Nanobody design against a Commensalibacter MarR family regulator

A phenylalanine on one of the target's helices stood out in the binding site, an aromatic ring among aliphatic side chains, with an arginine-bearing loop to one side and aspartates to the other. The target was a MarR family winged helix-turn-helix transcriptional regulator from Commensalibacter, possibly a single domain of it, and the binder was a 125-residue nanobody (VHH). All structures and binding effects described here were computed, and none was measured.

Target sequence: MNDKLSSIVKQSAKKQFRLTVRQFAIMTMVYMDGIEDSTGYYANDLNLSRADVCKALNRLEEIHLVKREKHLCDDRKIKVTKTDTGIQYMRNIGAIH

Starting nanobody: EVQLVESGGGLVEAGGSLRLSCVASGLTSNIGIMAWFRQVPGQEREFVSHIIVILDRTYYADSVKGRFTISRDNAKNAMYLQMNELKPDDTAVYYCAAGRVNLINGLLEFGRIFWGQGTQVTVSS

Modelled complex:
């Protein structure tokens, strides 16, 4: 891969995915703690309203840093899961390997 | 702009303990992430532990949970890794890393990562 092309891709990803503190906190819970859970779990752990967590998750999913999937055994439950884009984002900022 | 110096590595028997130190100097006011990584020659660097200062949270790789403890002394611009119950598999060069974090218009901006020179940890069986 050309060094110039690699540099351009890294710079674009960094600018495109600037996050609020709330959004980043959720990312750390998903990618570092391995917590793939519901909105309520994140709200309780972060001491935020469910509406605030939902807003943060909407943005993270819009830019493909997380995905929300229905729970196979309970269709009333939605869990947050990792994406390849989210993994790369967390690696690029040095938060995971 | 930021310089990191590790110390405390050495040779220790399996089951023993070591305490690594990382001291930051230079323009350190907005360091928001500090971490330990390790590397065995011929392998990629492996995450060990870090402190996410902006969240006041610590994280550990599964392989070191319960044995290693990361801590920070803000007054000394220092970070420590207490390593207990060491195993031969913990043998590696341990690197301190630090990243700048800025908050601009409510959005996080991550700066470049600064790395120390590394300190060798060798665990004999």
């Amino acid at each position: 891969m050309n060094d110039k092309l690699s540099s351009i891709v890294k710079q674009s990803a960094k600018k495109q995915f600037r996050l609020t503190v709330r959004q980043f906190a959720i990312m750390t819970m998903v990618y570092m703690d391995g917590i793939e859970d519901s909105t309520g779990y994140y709200a309780n752990d972060l001491n935020l309203s469910r509406a605030d967590v939902c807003k943060a998750l909407n943005r993270l999913e819009e830019i493909h840093l997380v995905k929300r999937e229905k729970h196979l055994c309970d269709d009333r439950k939605i869990k947050v899961t990792k994406t390849d884009t989210g993994i790369q984002y967390m690696r690029n900022i040095g938060a995971i390997h | 702009e930021v310089q990191l110096v590790e110390s405390g590595g050495g040779l220790v028997e399996a089951g023993g303990s070591l305490r690594l130190s990382c001291v930051a100097s230079g323009l350190t006011s907005n360091i928001g992430i500090m971490a330990w990584f390790r590397q065995v020659p011929g392998q990629e660097r492996e995450f060990v532990s870090h402190i996410i200062v902006i969240l006041d949270r610590t994280y550990y790789a599964d392989s070191v949970k319960g044995r290693f403890t990361i801590s920070r002394d803000n007054a000394k611009n220092a970070m420590y890794l207490q390593m207990n119950e060491l195993k031969p598999d913990d043998t590696a060069v341990y690197y301190c890393a630090a990243g700048r974090v800025n908050l601009i218009n409510g959005l996080l901006e991550f700066g470049r990562i600064f790395w120390g020179q590394g300190t060798q940890v060798t665990v004999s069986s």

Residues were numbered sequentially along each chain, not by an antibody scheme. In the starting model, the binder's CDR3 gripped the phenylalanine, target F24, with L108 and F110. L108 also made a backbone hydrogen bond with target L19, while L107 rested on target R18 and F110 and I113 on target I93. In CDR2, H50 and I52 lay against target M32, L55 covered target F24, A25 and T28, Y59 hydrogen-bonded to target T28, and R57 formed salt bridges with target D33 and D45. Each step made substitutions in the parent, meaning the best design so far, and was judged against it.

Step 1, I33L/L108S, was predicted to be very harmful to binding, and the starting design remained the parent. No reliable pose emerged for the variant. Binder I33, in CDR1, had only grazed target I93, whereas L108 had lain across target T20, V21 and F24. Serine is too small and polar to cover such a surface, which made it the likelier cause, although the substitutions were not separated.

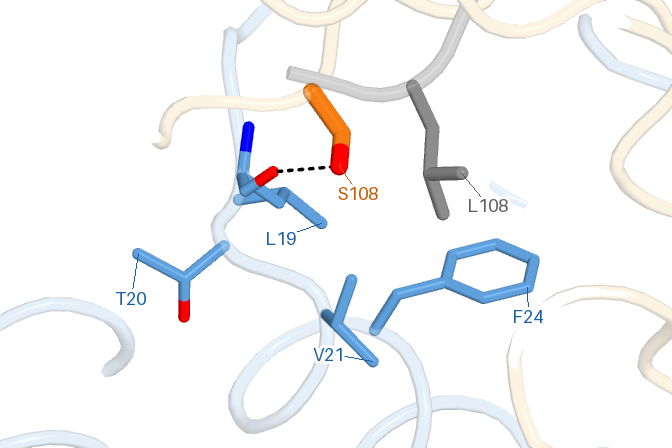
L108S beside target L19, T20, V21 and F24, with the old side chain in gray, the new one in orange and target residues in blue. Throughout, dashed lines are the polar contacts of just the one model drawn; only those that persist from model to model count as bonds in the text.

In step 2, the L108D/I113V variant engaged the target far less strongly than the parent in the prediction and was dropped. It too lacked a dependable pose. Aspartate put a charge where leucine had covered target V21 and F24, and burying a carboxylate without a partner is costly. Shortening binder I113, which had rested on target I93, may have added to the loss.

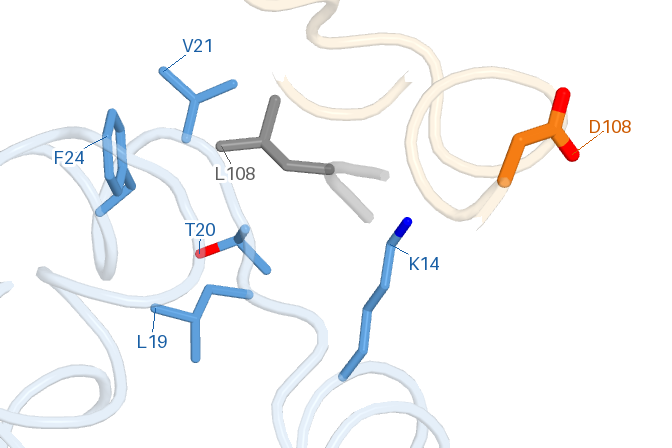
L108D, laid onto the earlier design's pose, with target K14, L19, T20, V21 and F24.

The step 3 variant, E109D/G111D, was modelled as performing far worse than the parent, with no convincing placement on the target, and was discarded. Binder E109 had only brushed target R18, and G111 had made no lasting contact, so lost contacts did not explain the result. Glycine permits tight turns and close packing, and an aspartate at 111 may have distorted CDR3.

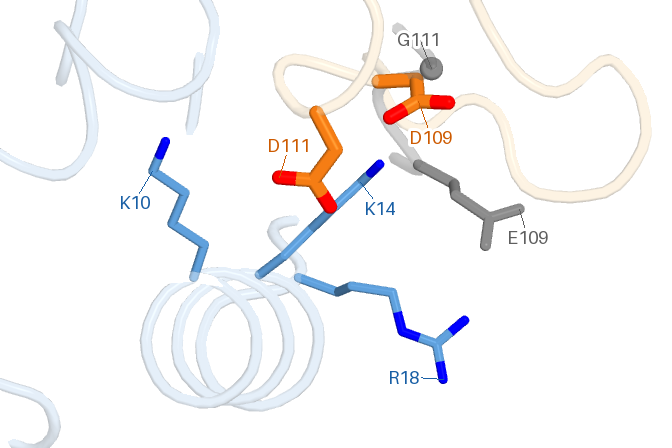
G111D and E109D, laid onto the earlier design's pose, with target K10, K14 and R18.

Given I52K/R57N in step 4, the model expected greatly diminished binding, and the parent stayed. The complex could not be placed with confidence. Lysine brought a charge to where binder I52 had met the nonpolar target M32, while asparagine had neither the reach nor the charge to keep the salt bridges from binder R57 to target D33 and D45. Either change could have been responsible.

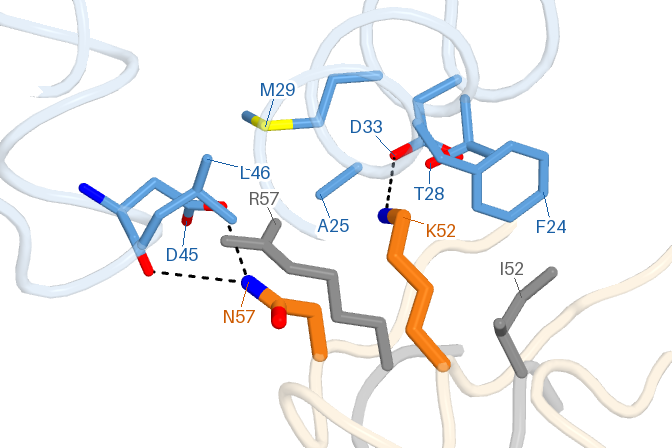
I52K and R57N near target F24, A25, T28, M29, D33, D45 and L46.

For I52L/F110V in step 5, predicted affinity fell steeply, and neither substitution was kept. Again no trustworthy pose was found. The ring of binder F110 had spanned target F24 and I93, a gap that valine was probably too short to fill. The leucine at 52 preserved hydrophobicity but changed the shape presented to target M32, and it may also have contributed.

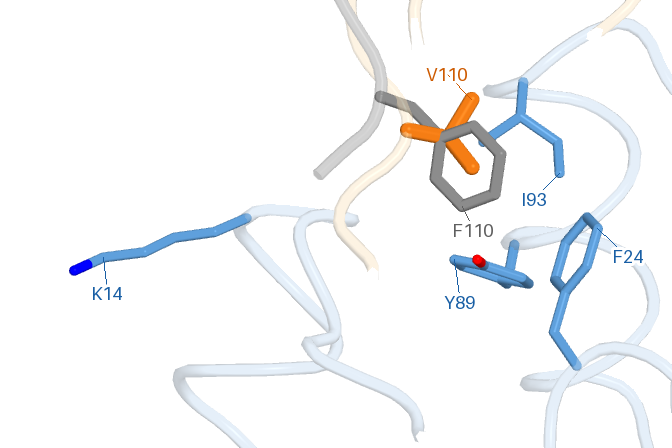
F110V with target K14, F24, Y89 and I93.

Following G99V/E109D in step 6, the computed complex was more stable, and this variant became the parent. Binder D109 formed a salt bridge with target R18, which the longer glutamate had merely grazed. V99 made no steady contact, like the glycine before it, but may have stiffened the base of CDR3. The pose also shifted: binder I33 reached target F24, framework residues F37 and F47 met target G94 and M32 respectively, and I52 left M32. Neither substitution could be credited alone, but the gain pointed to G111D as the main problem in step 3.

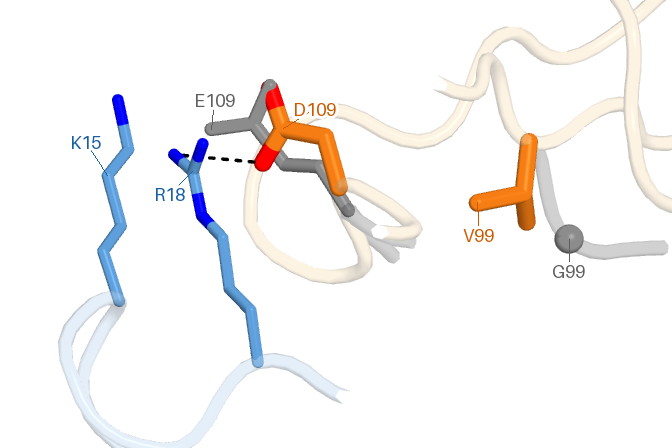
E109D and G99V with target K15 and R18.

Step 7, I52L/N105F, was harmful to predicted binding and was not carried forward. In the shifted pose binder I52 sat on target F24 and A25, and leucine kept those contacts. Phenylalanine at 105 only skimmed target T20, as asparagine had, so its ring gained little burial. Binder F37 lost touch with target G94, but the contacts offered no clear explanation beyond that.

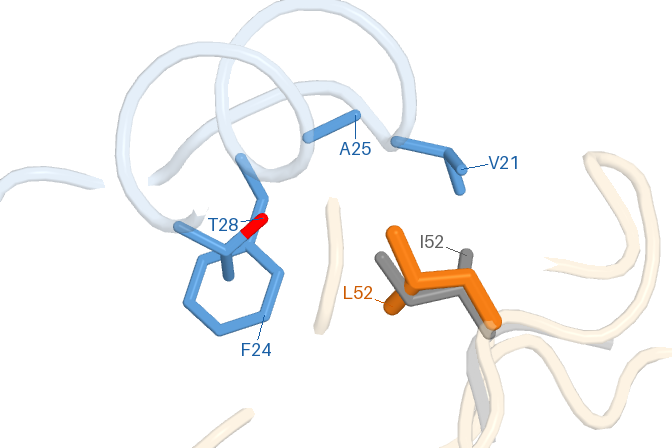
I52L with target V21, F24, A25 and T28.

In step 8, the I33L/L55F variant was predicted to engage the target about as strongly as the parent, which was retained. Binder L33 stayed on target F24. Phenylalanine at 55 extended the leucine's contact with target V21 to R22, A25, L46 and L48, while binder R57 exchanged target L46 for M29 and F47 added target G94 and A95. The broader contact brought no net gain. The tolerance of I33L here also supported blaming L108S in step 1.

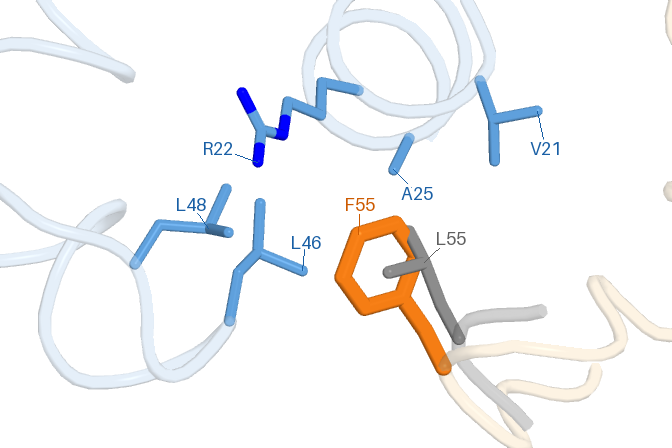
L55F with target V21, R22, A25, L46 and L48.

The step 9 variant, N105D/I113R, performed better than the parent in the model and replaced it. Binder I113 no longer had a steady contact in the parent's pose, but the longer arginine lay against target I93 and hydrogen-bonded to its backbone. A carbonyl near the end of a helix is a natural partner for arginine. Binder D105 moved from faint contact with target T20 to faint contact with target K15, whose charge it complemented. Both changes plausibly helped.

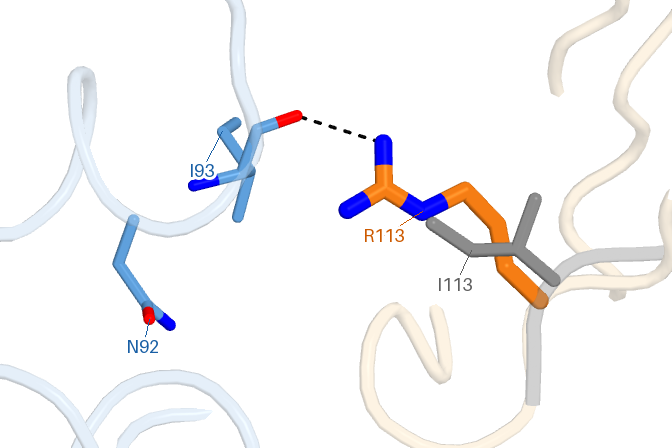
I113R with target N92 and I93.

Given V101W/L107Y in step 10, the model expected diminished binding, so the parent was unchanged. Tyrosine at 107 kept the leucine's contacts with target R18, L19 and T20, and binder L108 added contact with T20. Tryptophan at 101 only grazed target V21, as valine had. The contacts did not account for the loss, though a bulky ring might have crowded CDR3.

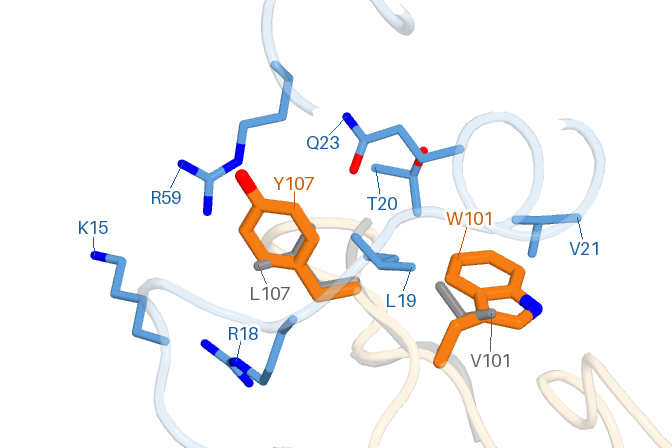
L107Y and V101W with target K15, R18, L19, T20, V21, Q23 and R59.

For R57Y/F110V in step 11, computed affinity fell far below the parent's, and the variant was rejected. It had no reliable pose. Binder R57 had held target D45 through a salt bridge and a backbone hydrogen bond while leaning on target L46, and tyrosine could not supply that charge pairing. Valine again removed the binder's ring from target F24 and I93. Both positions had featured in earlier large losses, so the blame could not be divided.

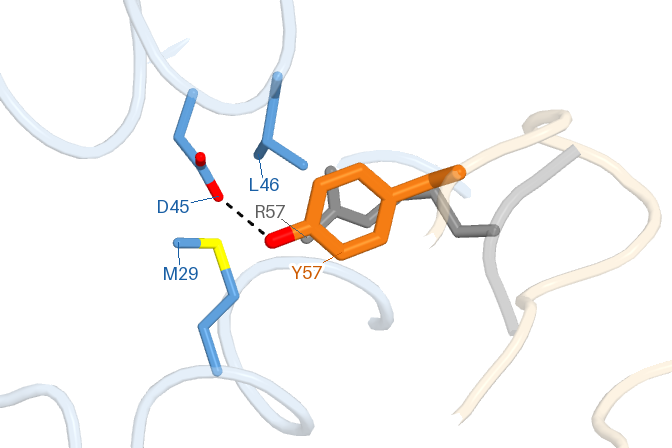
R57Y with target M29, D45 and L46.

Following L107E/R113L in step 12, the modelled complex was less stable, and the pair was set aside. Glutamate at 107 stayed against target R18 and L19 but lost T20, and it formed no salt bridge despite the neighboring arginine. Leucine at 113 gave up both the hydrogen bond and the packing with target I93. This was consistent with a useful role for binder R113, without isolating it.

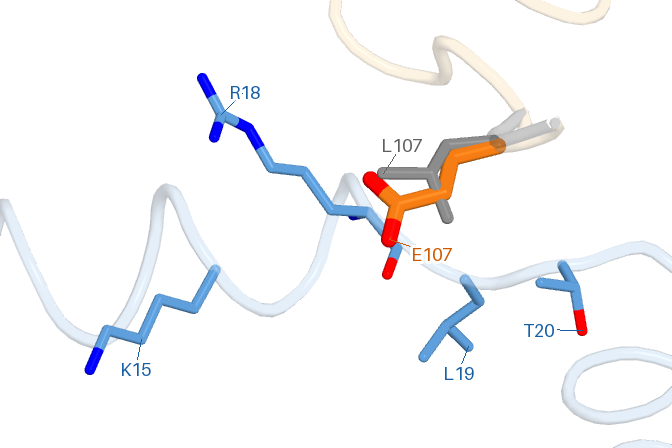
L107E with target K15, R18, L19 and T20.

Step 13, Y59K/D109Q, was essentially inconsequential for predicted binding, and the parent stood. Binder Y59 had touched target M32 and hydrogen-bonded to D33, whereas lysine lay on M32 and bonded to its backbone. Glutamine at 109 stayed against target R18 without the salt bridge. The pose shifted, trading the contacts that binder I33, F37 and F47 had gained in step 6 for others with target M32, A95 and H97. The salt bridge appeared dispensable, at least when the binder could settle differently.

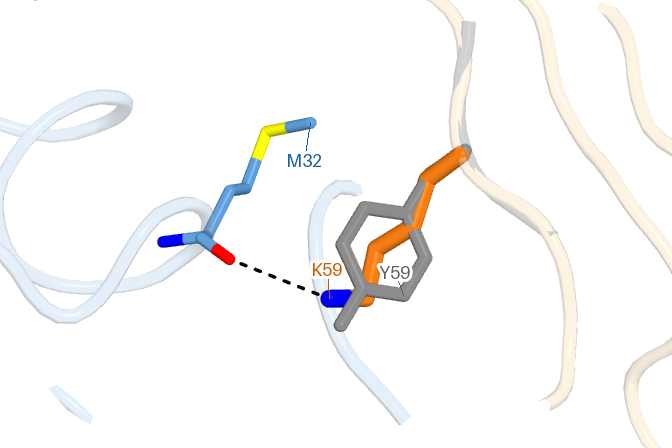
Y59K with target M32, the old binder laid onto the new pose.

In step 14, the Y59I/L107Y variant bound about as strongly as the parent in the calculation and was not adopted. Isoleucine at 59 lost the hydrogen bond to target D33 but rested on target T28 and M32, and binder R57 picked up a salt bridge with D33, perhaps in compensation. Tyrosine at 107 again preserved the contacts with target R18, L19 and T20. Its tolerance here made V101W the stronger suspect in step 10.

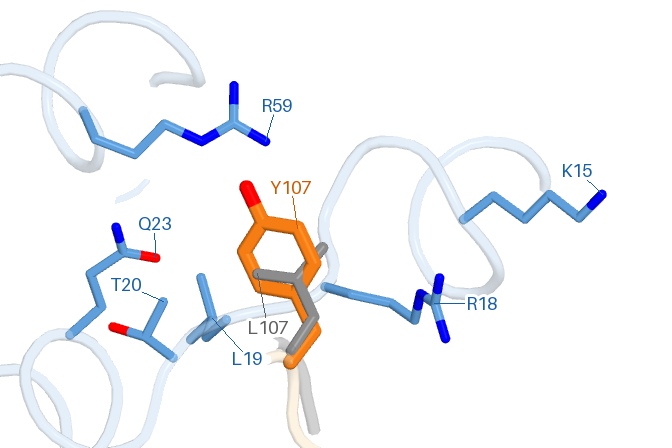
L107Y with target K15, R18, L19, T20, Q23 and R59.

The step 15 variant, Y59Q/D109N, was predicted to perform on par with the parent, which was kept. Glutamine at 59 retained contact with target M32 but not D33, and asparagine at 109 lost the salt bridge and scarcely reached target R18. The pose moved much as in step 13, with binder F47 and H50 engaging target H97 and H50 also meeting A95. These contacts at the target's C-terminus may have offset the losses.

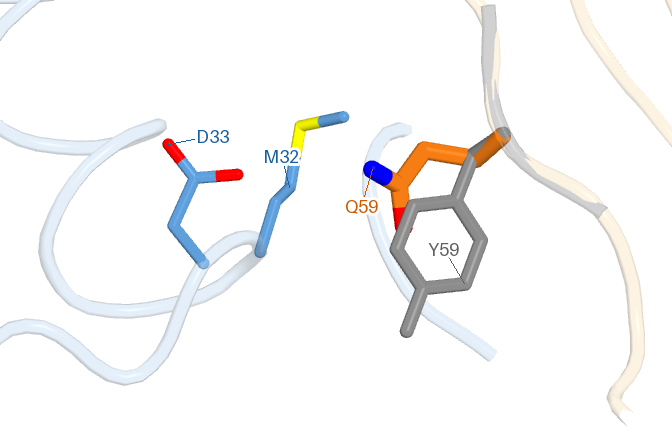
Y59Q with target M32 and D33, the old binder laid onto the new pose.

Given L103R/R112G in step 16, the model expected improved binding, and the variant became the parent. Neither CDR3 position touched the target steadily before or after, so direct contacts did not explain the gain. The pair moved a positive charge along the loop, removed a hydrophobic side chain and added a flexible glycine, any of which might have helped CDR3 adopt its bound shape.

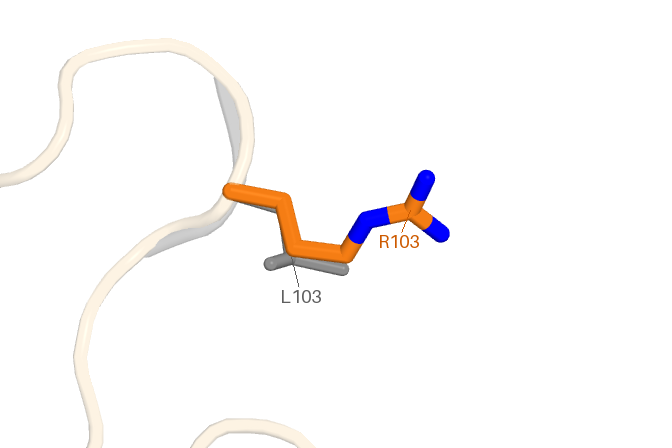
L103R, with no target residue close enough to be drawn.

For L55Y/Y59F in step 17, predicted affinity stayed about level, and the parent was retained. Tyrosine at 55 spread from target V21 onto R22, A25 and L46, much as phenylalanine had. In this parent binder Y59 hydrogen-bonded to target T28, and removing its hydroxyl lost that bond but left the ring on target M32 and D33. Binder R57 gave up target L46 for M29 and a salt bridge with D33. These exchanges seemed to balance.

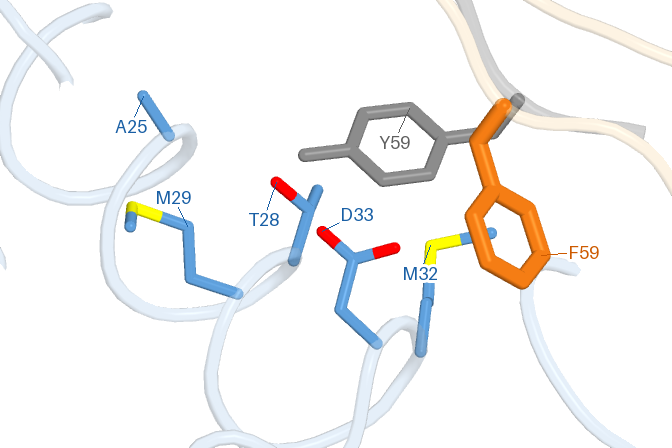
Y59F with target A25, T28, M29, M32 and D33.

Following V101F/F110Y in step 18, the complex was computed to be less stable, and the variant was dropped. Phenylalanine at 101 lost even the valine's slight contact with target V21, while tyrosine at 110 remained on target F24 and I93. The added hydroxyl may have been unwelcome in that nonpolar setting, or a ring at 101 may have disturbed the loop, as suspected in step 10.

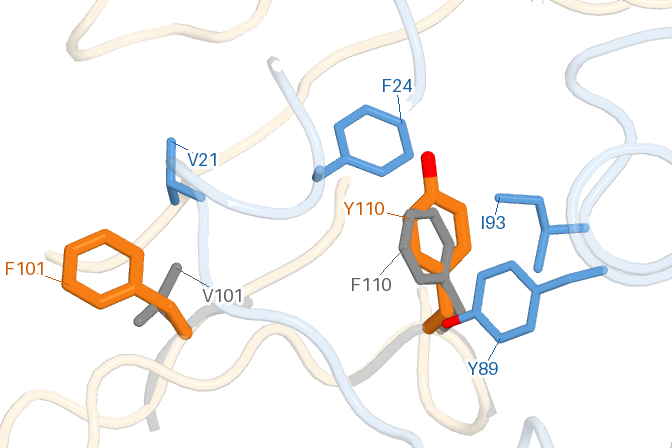
F110Y and V101F with target V21, F24, Y89 and I93.

Step 19, G106D/L107I, was predicted to be very harmful to binding and was not kept. Binder G106 had lightly touched target L19, T20 and V21, and aspartate instead pressed on V21 and made a backbone hydrogen bond with it. Isoleucine at 107 kept target R18 but lost L19 and T20. The pose shifted, drawing binder F37 and R45 to target H97 and pulling binder H50 off target F24 and F47 off target M32. Replacing a glycine and adding a beta-branched residue just before L108 probably reshaped the loop, at a cost the new bonds did not repay.

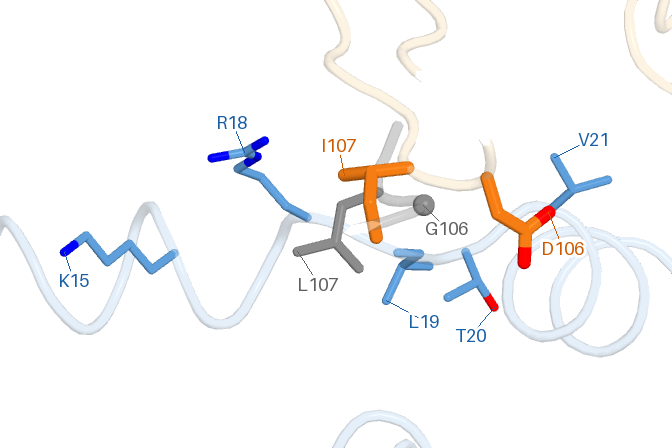
L107I and G106D with target K15, R18, L19, T20 and V21.

The best design overall was the step 16 variant, carrying G99V/L103R/N105D/E109D/R112G/I113R, all in CDR3. It was predicted to bind far better than the starting nanobody, and its interface was modelled with moderate confidence.

Final nanobody: EVQLVESGGGLVEAGGSLRLSCVASGLTSNIGIMAWFRQVPGQEREFVSHIIVILDRTYYADSVKGRFTISRDNAKNAMYLQMNELKPDDTAVYYCAAVRVNRIDGLLDFGGRFWGQGTQVTVSS

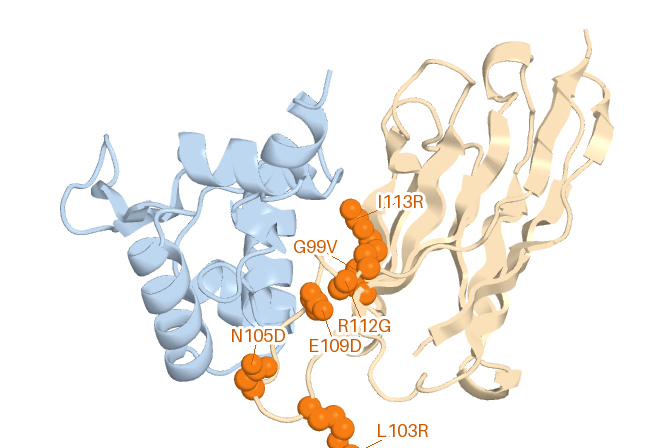
The whole final complex, with the target in pale blue, the binder in pale orange and the side chains that differ from the start as orange spheres.

Taken together, the predictions favored a hydrophobic grip around target F24, with the caveat that every substitution was tested as part of a pair. Leucine at binder 108 covered target T20, V21 and F24 and paired its backbone with L19, while phenylalanine at 110 bridged target F24 and I93. Binder I33, H50 and I52 completed the cover of F24, and framework F37 and F47 rested on target G94 and M32. At the rim, the favored side chains were arginine at 57 for target D45, arginine at 113 for the backbone of target I93, and aspartates at 105 and 109 for target K15 and R18, with salt bridges from both aspartates in the final model.

The predictions left room for neutral amides at binder 109, aromatic rings at 55, tyrosine at 107 and varied side chains at 59, though none brought a net gain. They argued against small polar or charged residues at 108, valine or tyrosine at 110, replacing R57 or I52, large rings at 101, and aspartate in place of the CDR3 glycines at 106 and 111.